# Binding a greasy helical face edged with charge: an antibody Fv against a four helix bundle protein

The target is a four helix bundle protein from the Parcubacteria group. The face considered here poses a mixed chemical problem. Hydrophobic side chains on its helices, among them L6, L13, M49, V52 and L56, offer a surface that greasy binder residues can cover. Set among them are charged residues, notably K9, E55 and K57, which lose their water when covered and need polar partners in return. A good binder must satisfy both.

Every structure and every outcome below was computed; nobody measured binding, and whether any design truly binds is unknown.

Target: MRRYSLGVKIDSLFADIIELISMAQFSAKEERPQTLARAITKNDCLKSMLYVLFELKGIEEKHFLELAQKIEEIGRILYGWKNQAGKPFDFTQGKQNRPKSE

The starting binder is an antibody Fv, numbered sequentially along each chain: VH: QVQLVQSGAEVKKPGASVKVSCRASGYTIDSDGISWVRQAPGQGLEWMGWIWPGVEIADYSQKLQGRVTMTTDTSTNTVYMELRTLQSDDTAVYYCARLNLLFTGSGFYLGMDVWGQGTTVTVSS VL: DVVMTQSPLSLPVTLGQPASISCRSSQSVVSRFGNTRLNWFQQGPGQSPRRLIYKASNRSSGVPDRFSGSGSGTDFTLKISRVEAEDVGVYYCMQDVQSPFTFGGGTKVEIK

In the starting model, VH lays W50, W52, V55 and I57 of CDR-H2 and L101, F103, F108 and L110 of CDR-H3 over the hydrophobic surface. VL brings S31, N35 and R37 of CDR-L1 to the target's E55, while R32 and F33 lie near F54. Each mutant below is compared with the running best, which at first is this starting design.

## VH V55M with VH F108L

This mutant lengthened one side chain in CDR-H2 and trimmed an aromatic one in CDR-H3. It underperformed in silico, so the starting design stayed the running best. V55 had packed against the target's L13, C45 and M49, and its backbone had hydrogen-bonded to K9; F108 had covered Y51 and E55. The model gave no dependable placement for either new residue. Methionine's extra length may have fitted poorly where valine sat, but the pair cannot be separated.

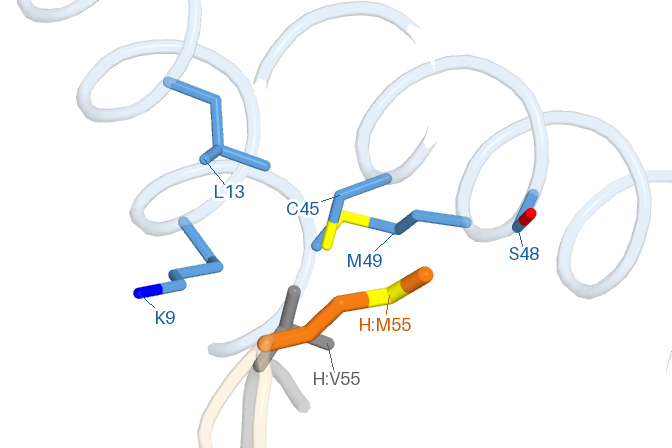
VH V55M beside the target's K9, L13, C45, S48 and M49; the old side chain is gray, the new one orange and the target's residues blue. Only one of the repeated predictions is pictured each time, with dashes for its possible hydrogen bonds; a bond that most other predictions lack is treated as absent in the text.

## VH G54M with VL R32N

Here a bare glycine in CDR-H2 gained a long hydrophobic side chain, and an arginine in CDR-L1 became a short, neutral amide. By the model, the mutant was far more likely to bind, and it became the running best. G54 had made no steady contact; M54 packed against the target's C45. R32 had packed on F54 and K57 and hydrogen-bonded to the backbone of I59, whereas N32 hydrogen-bonded to the backbone of F54 and packed on its ring. The backbone of VL V30 also gained a hydrogen bond to K57. Removing a positive charge from beside the target's K57 plausibly helped, though the share due to each substitution is unknown.

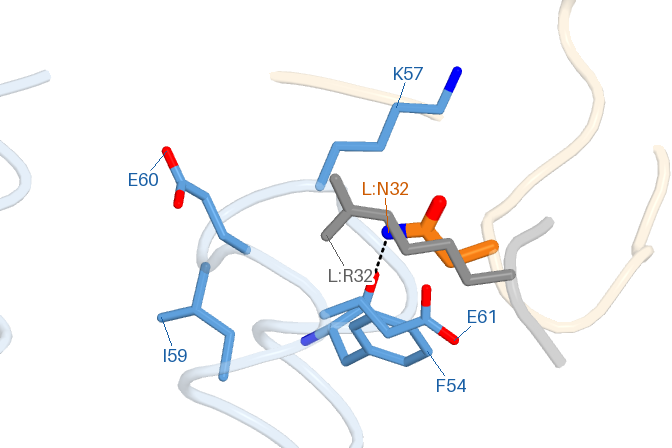
VL R32N near the target's F54, K57, I59, E60 and E61.

## VH M54F with VL S31M

The new methionine in CDR-H2 became a rigid aromatic, and a small polar serine in CDR-L1 became a larger hydrophobic residue. The modelled interface deteriorated badly, and the running best was unchanged. M54 had packed on C45, and S31 had hydrogen-bonded to E55. Neither replacement was placed with confidence. Methionine cannot replace serine's hydrogen bond to the acidic E55, which may be part of the loss.

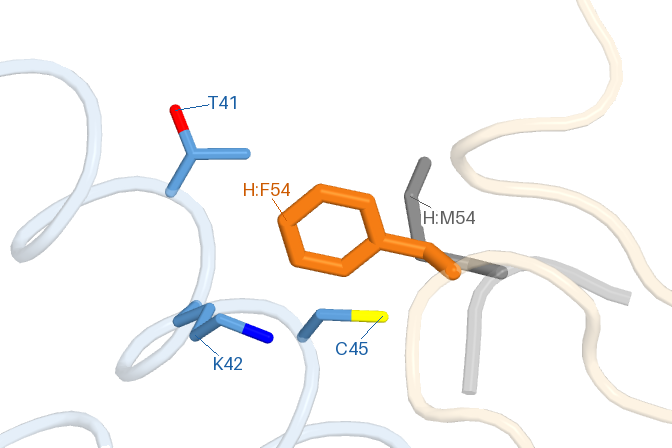
VH M54F near the target's T41, K42 and C45.

## VH D59N with VL F33D

One substitution neutralized an aspartate in CDR-H2; the other put an aspartate in place of a phenylalanine in CDR-L1. The mutant was inferior by the score and was set aside. Residue 59 had no steady contact before or after. F33 had packed on Y51, F54, E55 and F64, but D33 ended up close to the target's E61 in a different pose. Exchanging an aromatic ring for a negative charge near another negative charge is a likely cause.

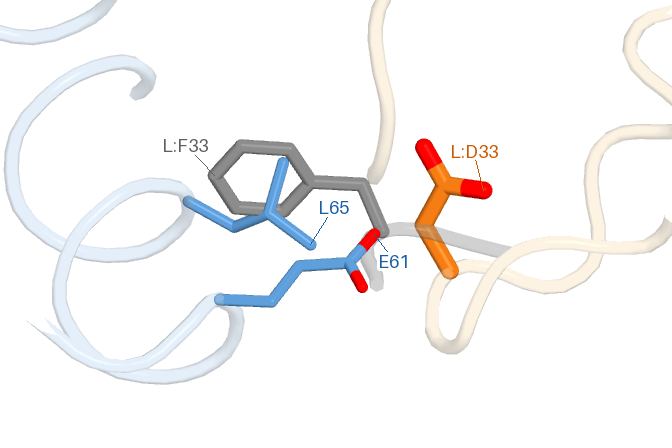
VL F33D near the target's E61 and L65, with the old binder laid onto the new pose.

## VH I57E with VL V29L

This mutant placed an acid at a hydrophobic position in CDR-H2 and slightly enlarged a residue in CDR-L1. The modelled interaction became far weaker, leaving the running best in place. I57 had packed on the target's L6, K9 and M49, while V29 had touched nothing steadily. No reliable placement emerged for E57 or L29. Glutamate could in principle attract K9, but it would bring a charge close to L6 and M49, which probably outweighed that benefit.

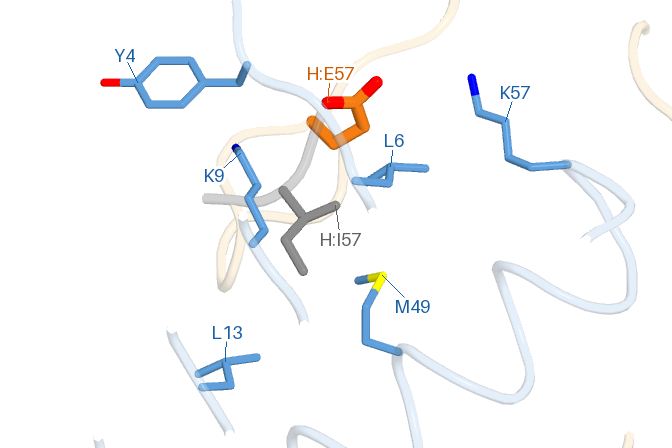
VH I57E near the target's Y4, L6, K9, L13, M49 and K57.

## VL S31R with VL N35K

Both substitutions put positive charge into CDR-L1, where S31 and N35 faced an acidic residue. Even so, the mutant was inferior by a wide margin, by the score, and was not kept. S31 and N35 had each hydrogen-bonded to E55 and packed on it. In a different pose, R31 formed a salt bridge with the target's E61 and packed on F54, while K35 found no steady partner. One new salt bridge apparently did not repay the loss of two hydrogen bonds to E55.

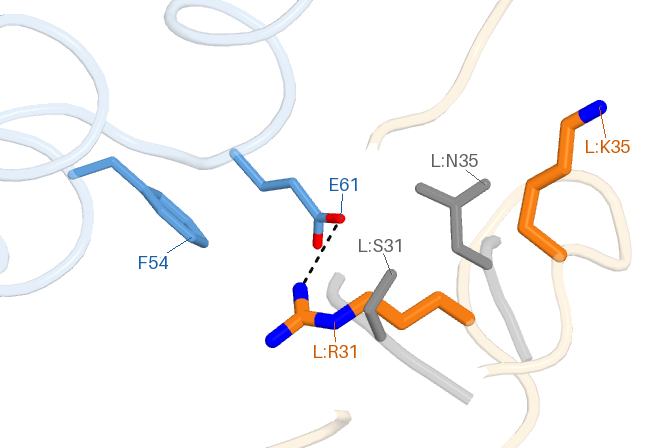
VL S31R and N35K near the target's F54 and E61, with the old binder laid onto the new pose.

## VH W52L with VH L101T

A tryptophan in CDR-H2 became a leucine, and a leucine in CDR-H3 became the smaller, more polar threonine. The modelled interaction got weaker, and the running best stood. W52 had spanned M49 and V52; L52 kept only M49. T101 still packed on V52, as L101 had. Elsewhere, VH F103 lost S48 and VH L110 lost L56. Reduced hydrophobic coverage fits the result.

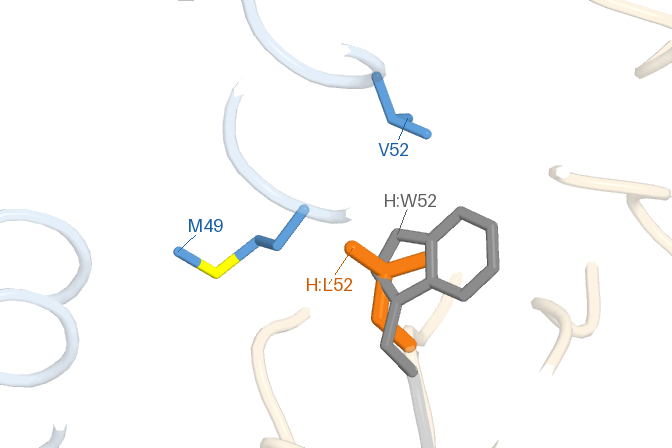
VH W52L near the target's M49 and V52.

## VL N32V with VL N35I

Two asparagines in CDR-L1 gave way to branched hydrophobic residues. The mutant was far less likely to bind, by the model, and went no further. N32 had hydrogen-bonded to the backbone of F54, and N35 to E55. V32 made only weak contact with F54 and E55, and I35 made none that lasted. Neither new side chain can hydrogen-bond, a plausible reason for the fall.

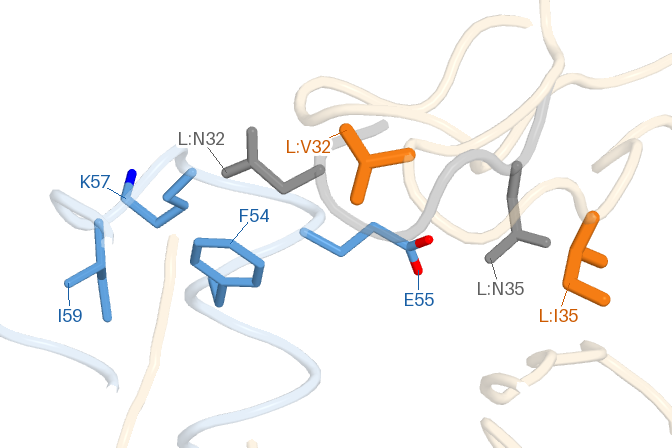
VL N32V and N35I near the target's F54, E55, K57 and I59.

## VH F108W with VL S31Y

Both substitutions added aromatic bulk, one in CDR-H3 and one in CDR-L1. The mutant underperformed in silico and did not displace the running best. F108 had packed on Y51 and E55; W108 reached Y51, F54, F64 and L65. Y31 packed on F54 and E61, but S31's hydrogen bond to E55 was gone. The binder had adopted a different pose, perhaps because the larger rings did not fit the old one.

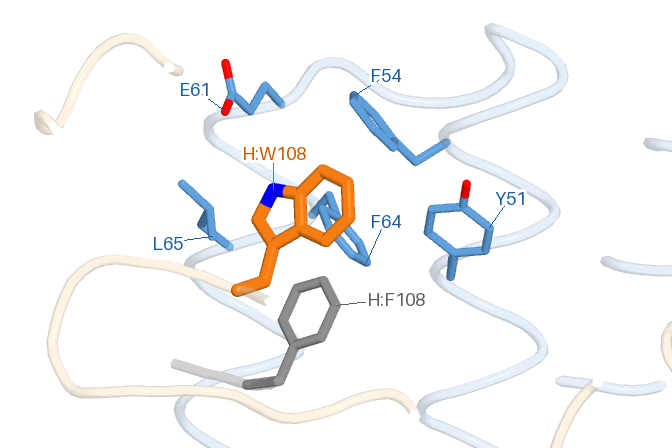
VH F108W near the target's Y51, F54, E61, F64 and L65, with the old binder laid onto the new pose.

## VH W52Y with VL N32F

The CDR-H2 tryptophan became a smaller aromatic with a hydroxyl, and N32 in CDR-L1 became a phenylalanine. The modelled interface was much the poorer for it, and the running best held. W52 had covered M49 and V52, while N32 had hydrogen-bonded to the backbone of F54. The model could not place either new residue with confidence. Phenylalanine's side chain cannot make N32's hydrogen bond, which may have contributed.

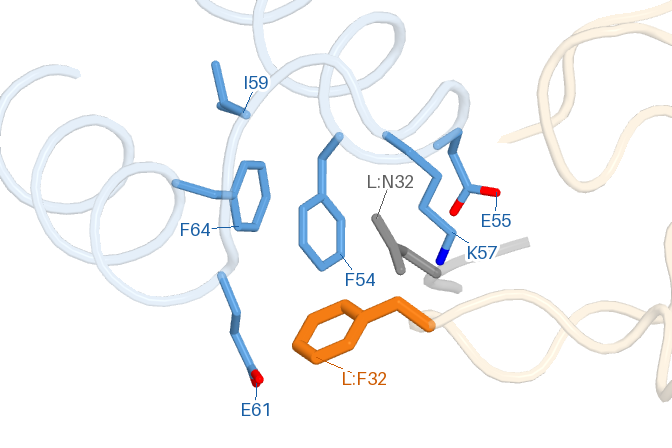
VL N32F near the target's F54, E55, K57, I59, E61 and F64.

## VH D59S with VL R37Q

Each substitution removed a charge, negative in CDR-H2 and positive in CDR-L1. By the score, the mutant was greatly inferior and was dropped. D59 had no steady contact at this stage, but R37 had formed a salt bridge with the target's E55 and packed on E55 and L56. Neither replacement settled into a trustworthy position. Glutamine is polar but uncharged, so the lost salt bridge is a reasonable suspect.

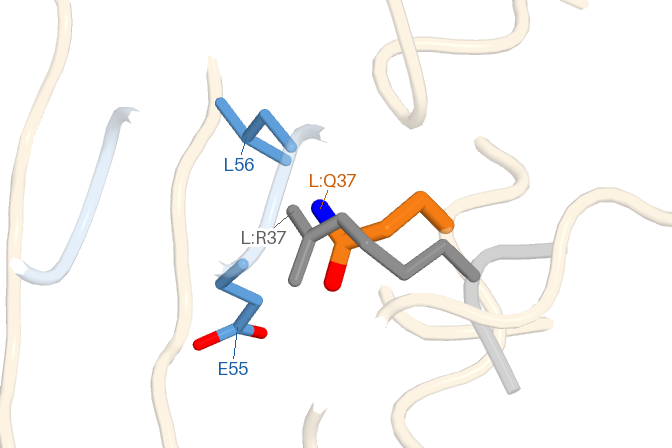
VL R37Q near the target's E55 and L56.

## VH L101Y with VL S31I

A leucine in CDR-H3 became a bulky aromatic, and S31 in CDR-L1 became a branched hydrophobic residue. The mutant lagged far behind in silico, so nothing changed in the running best. L101 had packed on V52, and S31 had hydrogen-bonded to E55. Both new residues lacked a confident placement. Isoleucine cannot supply the serine's hydrogen bond, one likely contributor.

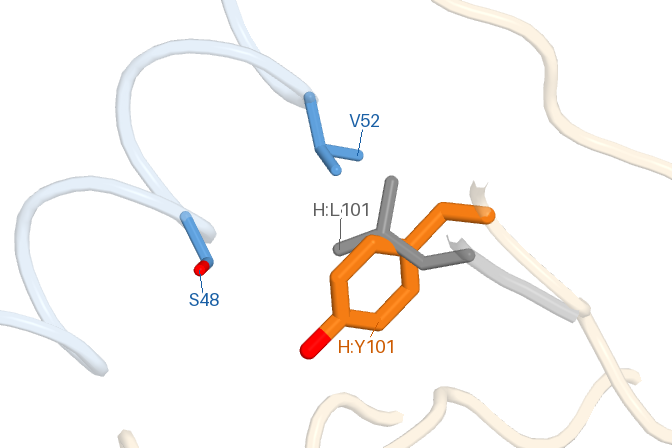
VH L101Y near the target's S48 and V52, with the variant laid onto the earlier design's pose.

## VH F108L with VL S99L

The CDR-H3 phenylalanine became leucine, this time alongside a change from serine to leucine in CDR-L3. The mutant was superior by the score and became the running best. L108 kept E55 but lost Y51. S99 had made only slight contact with L56; L99 packed on the target's Y4, and its backbone hydrogen-bonded there too. VH W50 also reached Y4, and VH M54 gained M49. New hydrophobic contact around Y4 may explain the gain, but the two substitutions were not separated.

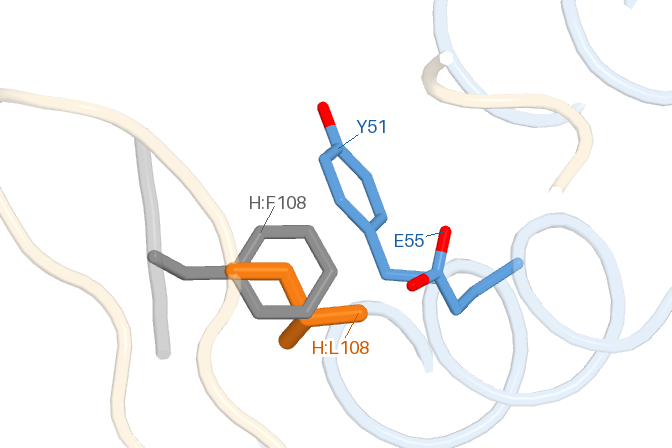
VH F108L near the target's Y51 and E55.

## VH L110Y with VL N32D

A leucine in CDR-H3 became tyrosine, and N32 in CDR-L1 became its acidic counterpart. The modelled interaction weakened greatly, and the running best was retained. L110 had packed on L56; Y110 packed on V52 instead. D32 still touched F54 and K57 but lost its hydrogen bonds to the backbone of F54 and E55. The pose shifted, and VH W50 and D59 lost Y4. D32's proximity to K57 did not rescue the mutant, perhaps because those hydrogen bonds mattered more.

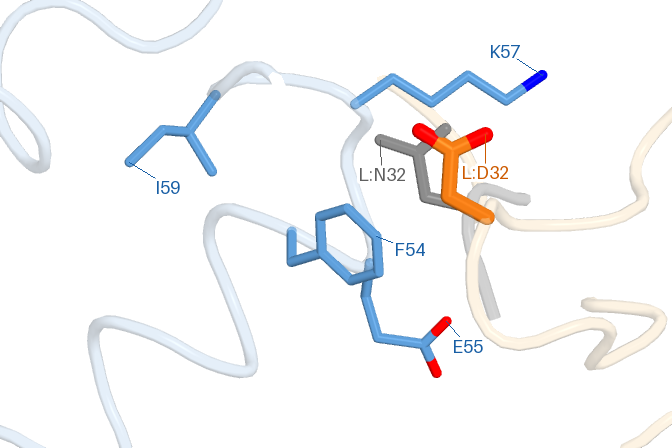
VL N32D near the target's F54, E55, K57 and I59.

## VH L101V with VL R37Y

L101 in CDR-H3 was shortened to valine, and R37 in CDR-L1 became an uncharged aromatic. The mutant was much less likely to bind, by the model, and was discarded. V101 made only faint contact with S48 and V52. Y37 hydrogen-bonded to E55 and packed on E55 and L56, but the salt bridge was lost. The pose also shifted, costing VH L110 its contact with L56. Loss of the positive charge opposite E55 is a plausible factor.

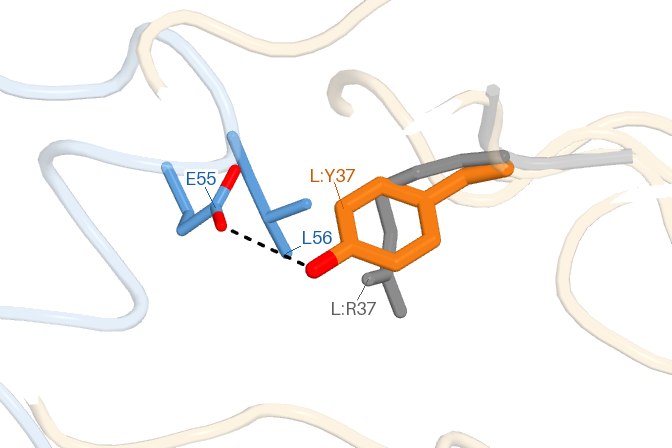
VL R37Y near the target's E55 and L56, with the old binder laid onto the new pose.

## VH F103N with VL F33Y

A phenylalanine in CDR-H3 became a polar amide, and F33 in CDR-L1 gained a hydroxyl. The modelled interface deteriorated, so the running best remained. F103 had packed on S48 and Y51; N103 kept only a hydrogen bond to S48. Y33 held F54 and E55 but lost Y51 and F64. Less hydrophobic contact around Y51 is consistent with the outcome.

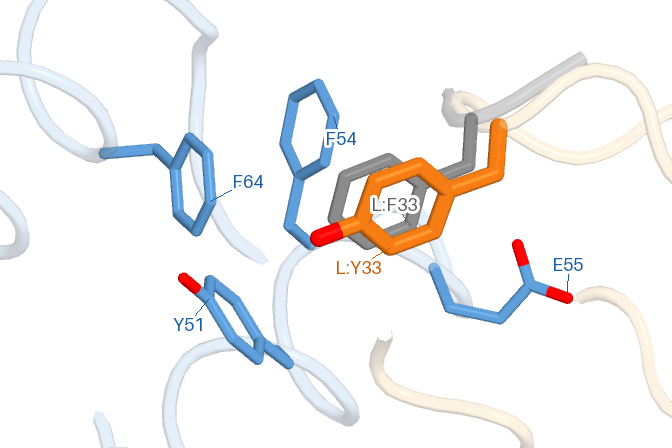
VL F33Y near the target's Y51, F54, E55 and F64.

## VH I57V with VH F103M

I57 in CDR-H2 was trimmed slightly, and F103 in CDR-H3 became a flexible hydrophobic residue. The mutant outperformed its predecessor in silico and became the running best. V57 kept I57's contacts with S5, L6 and K9. M103 kept S48 and Y51 and added K47. VH D59 now hydrogen-bonded to the backbone of L6, although VH W50 exchanged Y4 for V52. Methionine's flexibility may have helped it reach further, but credit cannot be divided.

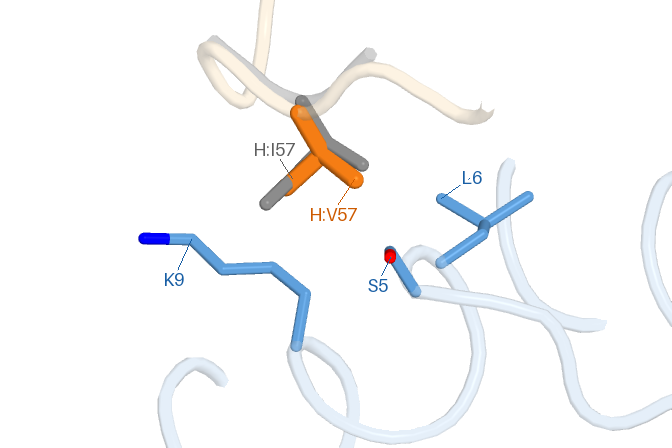
VH I57V near the target's S5, L6 and K9.

## VH V55K with VL V97D

Two valines became charged, one in CDR-H2 and one in CDR-L3. The mutant was inferior by the score, and the running best stood. K55 formed a salt bridge with the target's D16 and a hydrogen bond to S12, but lost M49. D97 kept its packing on K57 and added a salt bridge. VH D59 lost its hydrogen bond to L6, and VH W50 lost V52. The gains in charge pairing do not explain the decline; those losses may.

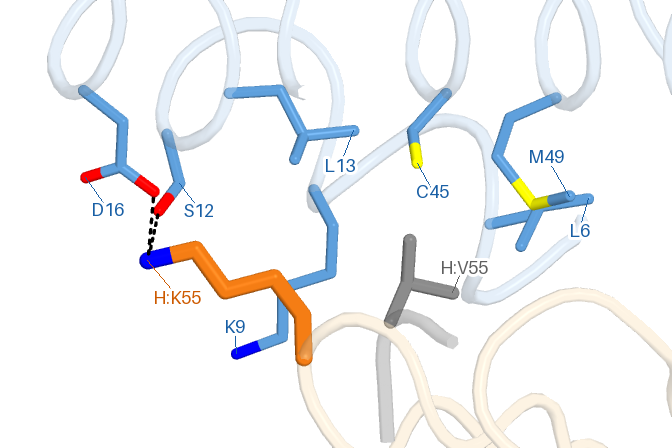
VH V55K near the target's L6, K9, S12, L13, D16, C45 and M49.

## The final design

The overall best was the I57V and F103M mutant, which also carried G54M, F108L, R32N and S99L. It was far superior to the starting design by the score.

Final design: VH: QVQLVQSGAEVKKPGASVKVSCRASGYTIDSDGISWVRQAPGQGLEWMGWIWPMVEVADYSQKLQGRVTMTTDTSTNTVYMELRTLQSDDTAVYYCARLNLLMTGSGLYLGMDVWGQGTTVTVSS VL: DVVMTQSPLSLPVTLGQPASISCRSSQSVVSNFGNTRLNWFQQGPGQSPRRLIYKASNRSSGVPDRFSGSGSGTDFTLKISRVEAEDVGVYYCMQDVQLPFTFGGGTKVEIK

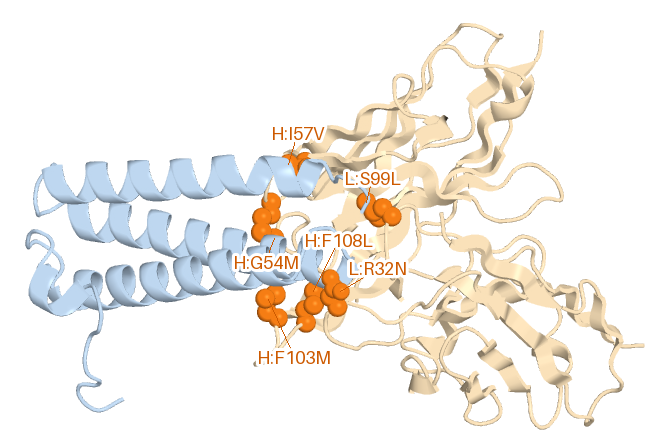
The whole final complex, with the target pale blue, the binder pale orange and the side chains that differ from the start as orange spheres.

## What this target wants from a binder

The predictions favor a hydrophobic VH surface joined to a polar, positively charged patch in VL. In CDR-H2, W52 covers M49 and V52, M54 covers C45 and M49, and V55 sits against K9, L13 and M49. Every replacement tried at these positions after M54 arrived, and V55M before it, belonged to a losing mutant. Position 57 appears to want a modest hydrophobic residue: valine featured in a gain, glutamate in a large loss.

In CDR-H3, L101 and L110 serve V52 and L56, and their replacements all came in losing pairs. Position 103 favored methionine over asparagine in the pairs tried. Leucine at 108 lost beside V55M but won beside S99L, so its own effect remains open.

In VL, the predictions favor keeping S31, N35 and R37 facing the target's E55, with N32 hydrogen-bonded to the backbone of F54 and F33 among Y51, F54 and F64. L99 adds contact with Y4. What to avoid is greasy or bulky residues at 31, loss of the positive charge at 37, and an acid at 33. A new salt bridge alone is no guarantee, as R31 and K55 showed. Because the substitutions were always paired, these are leads for single-residue tests, not settled rules.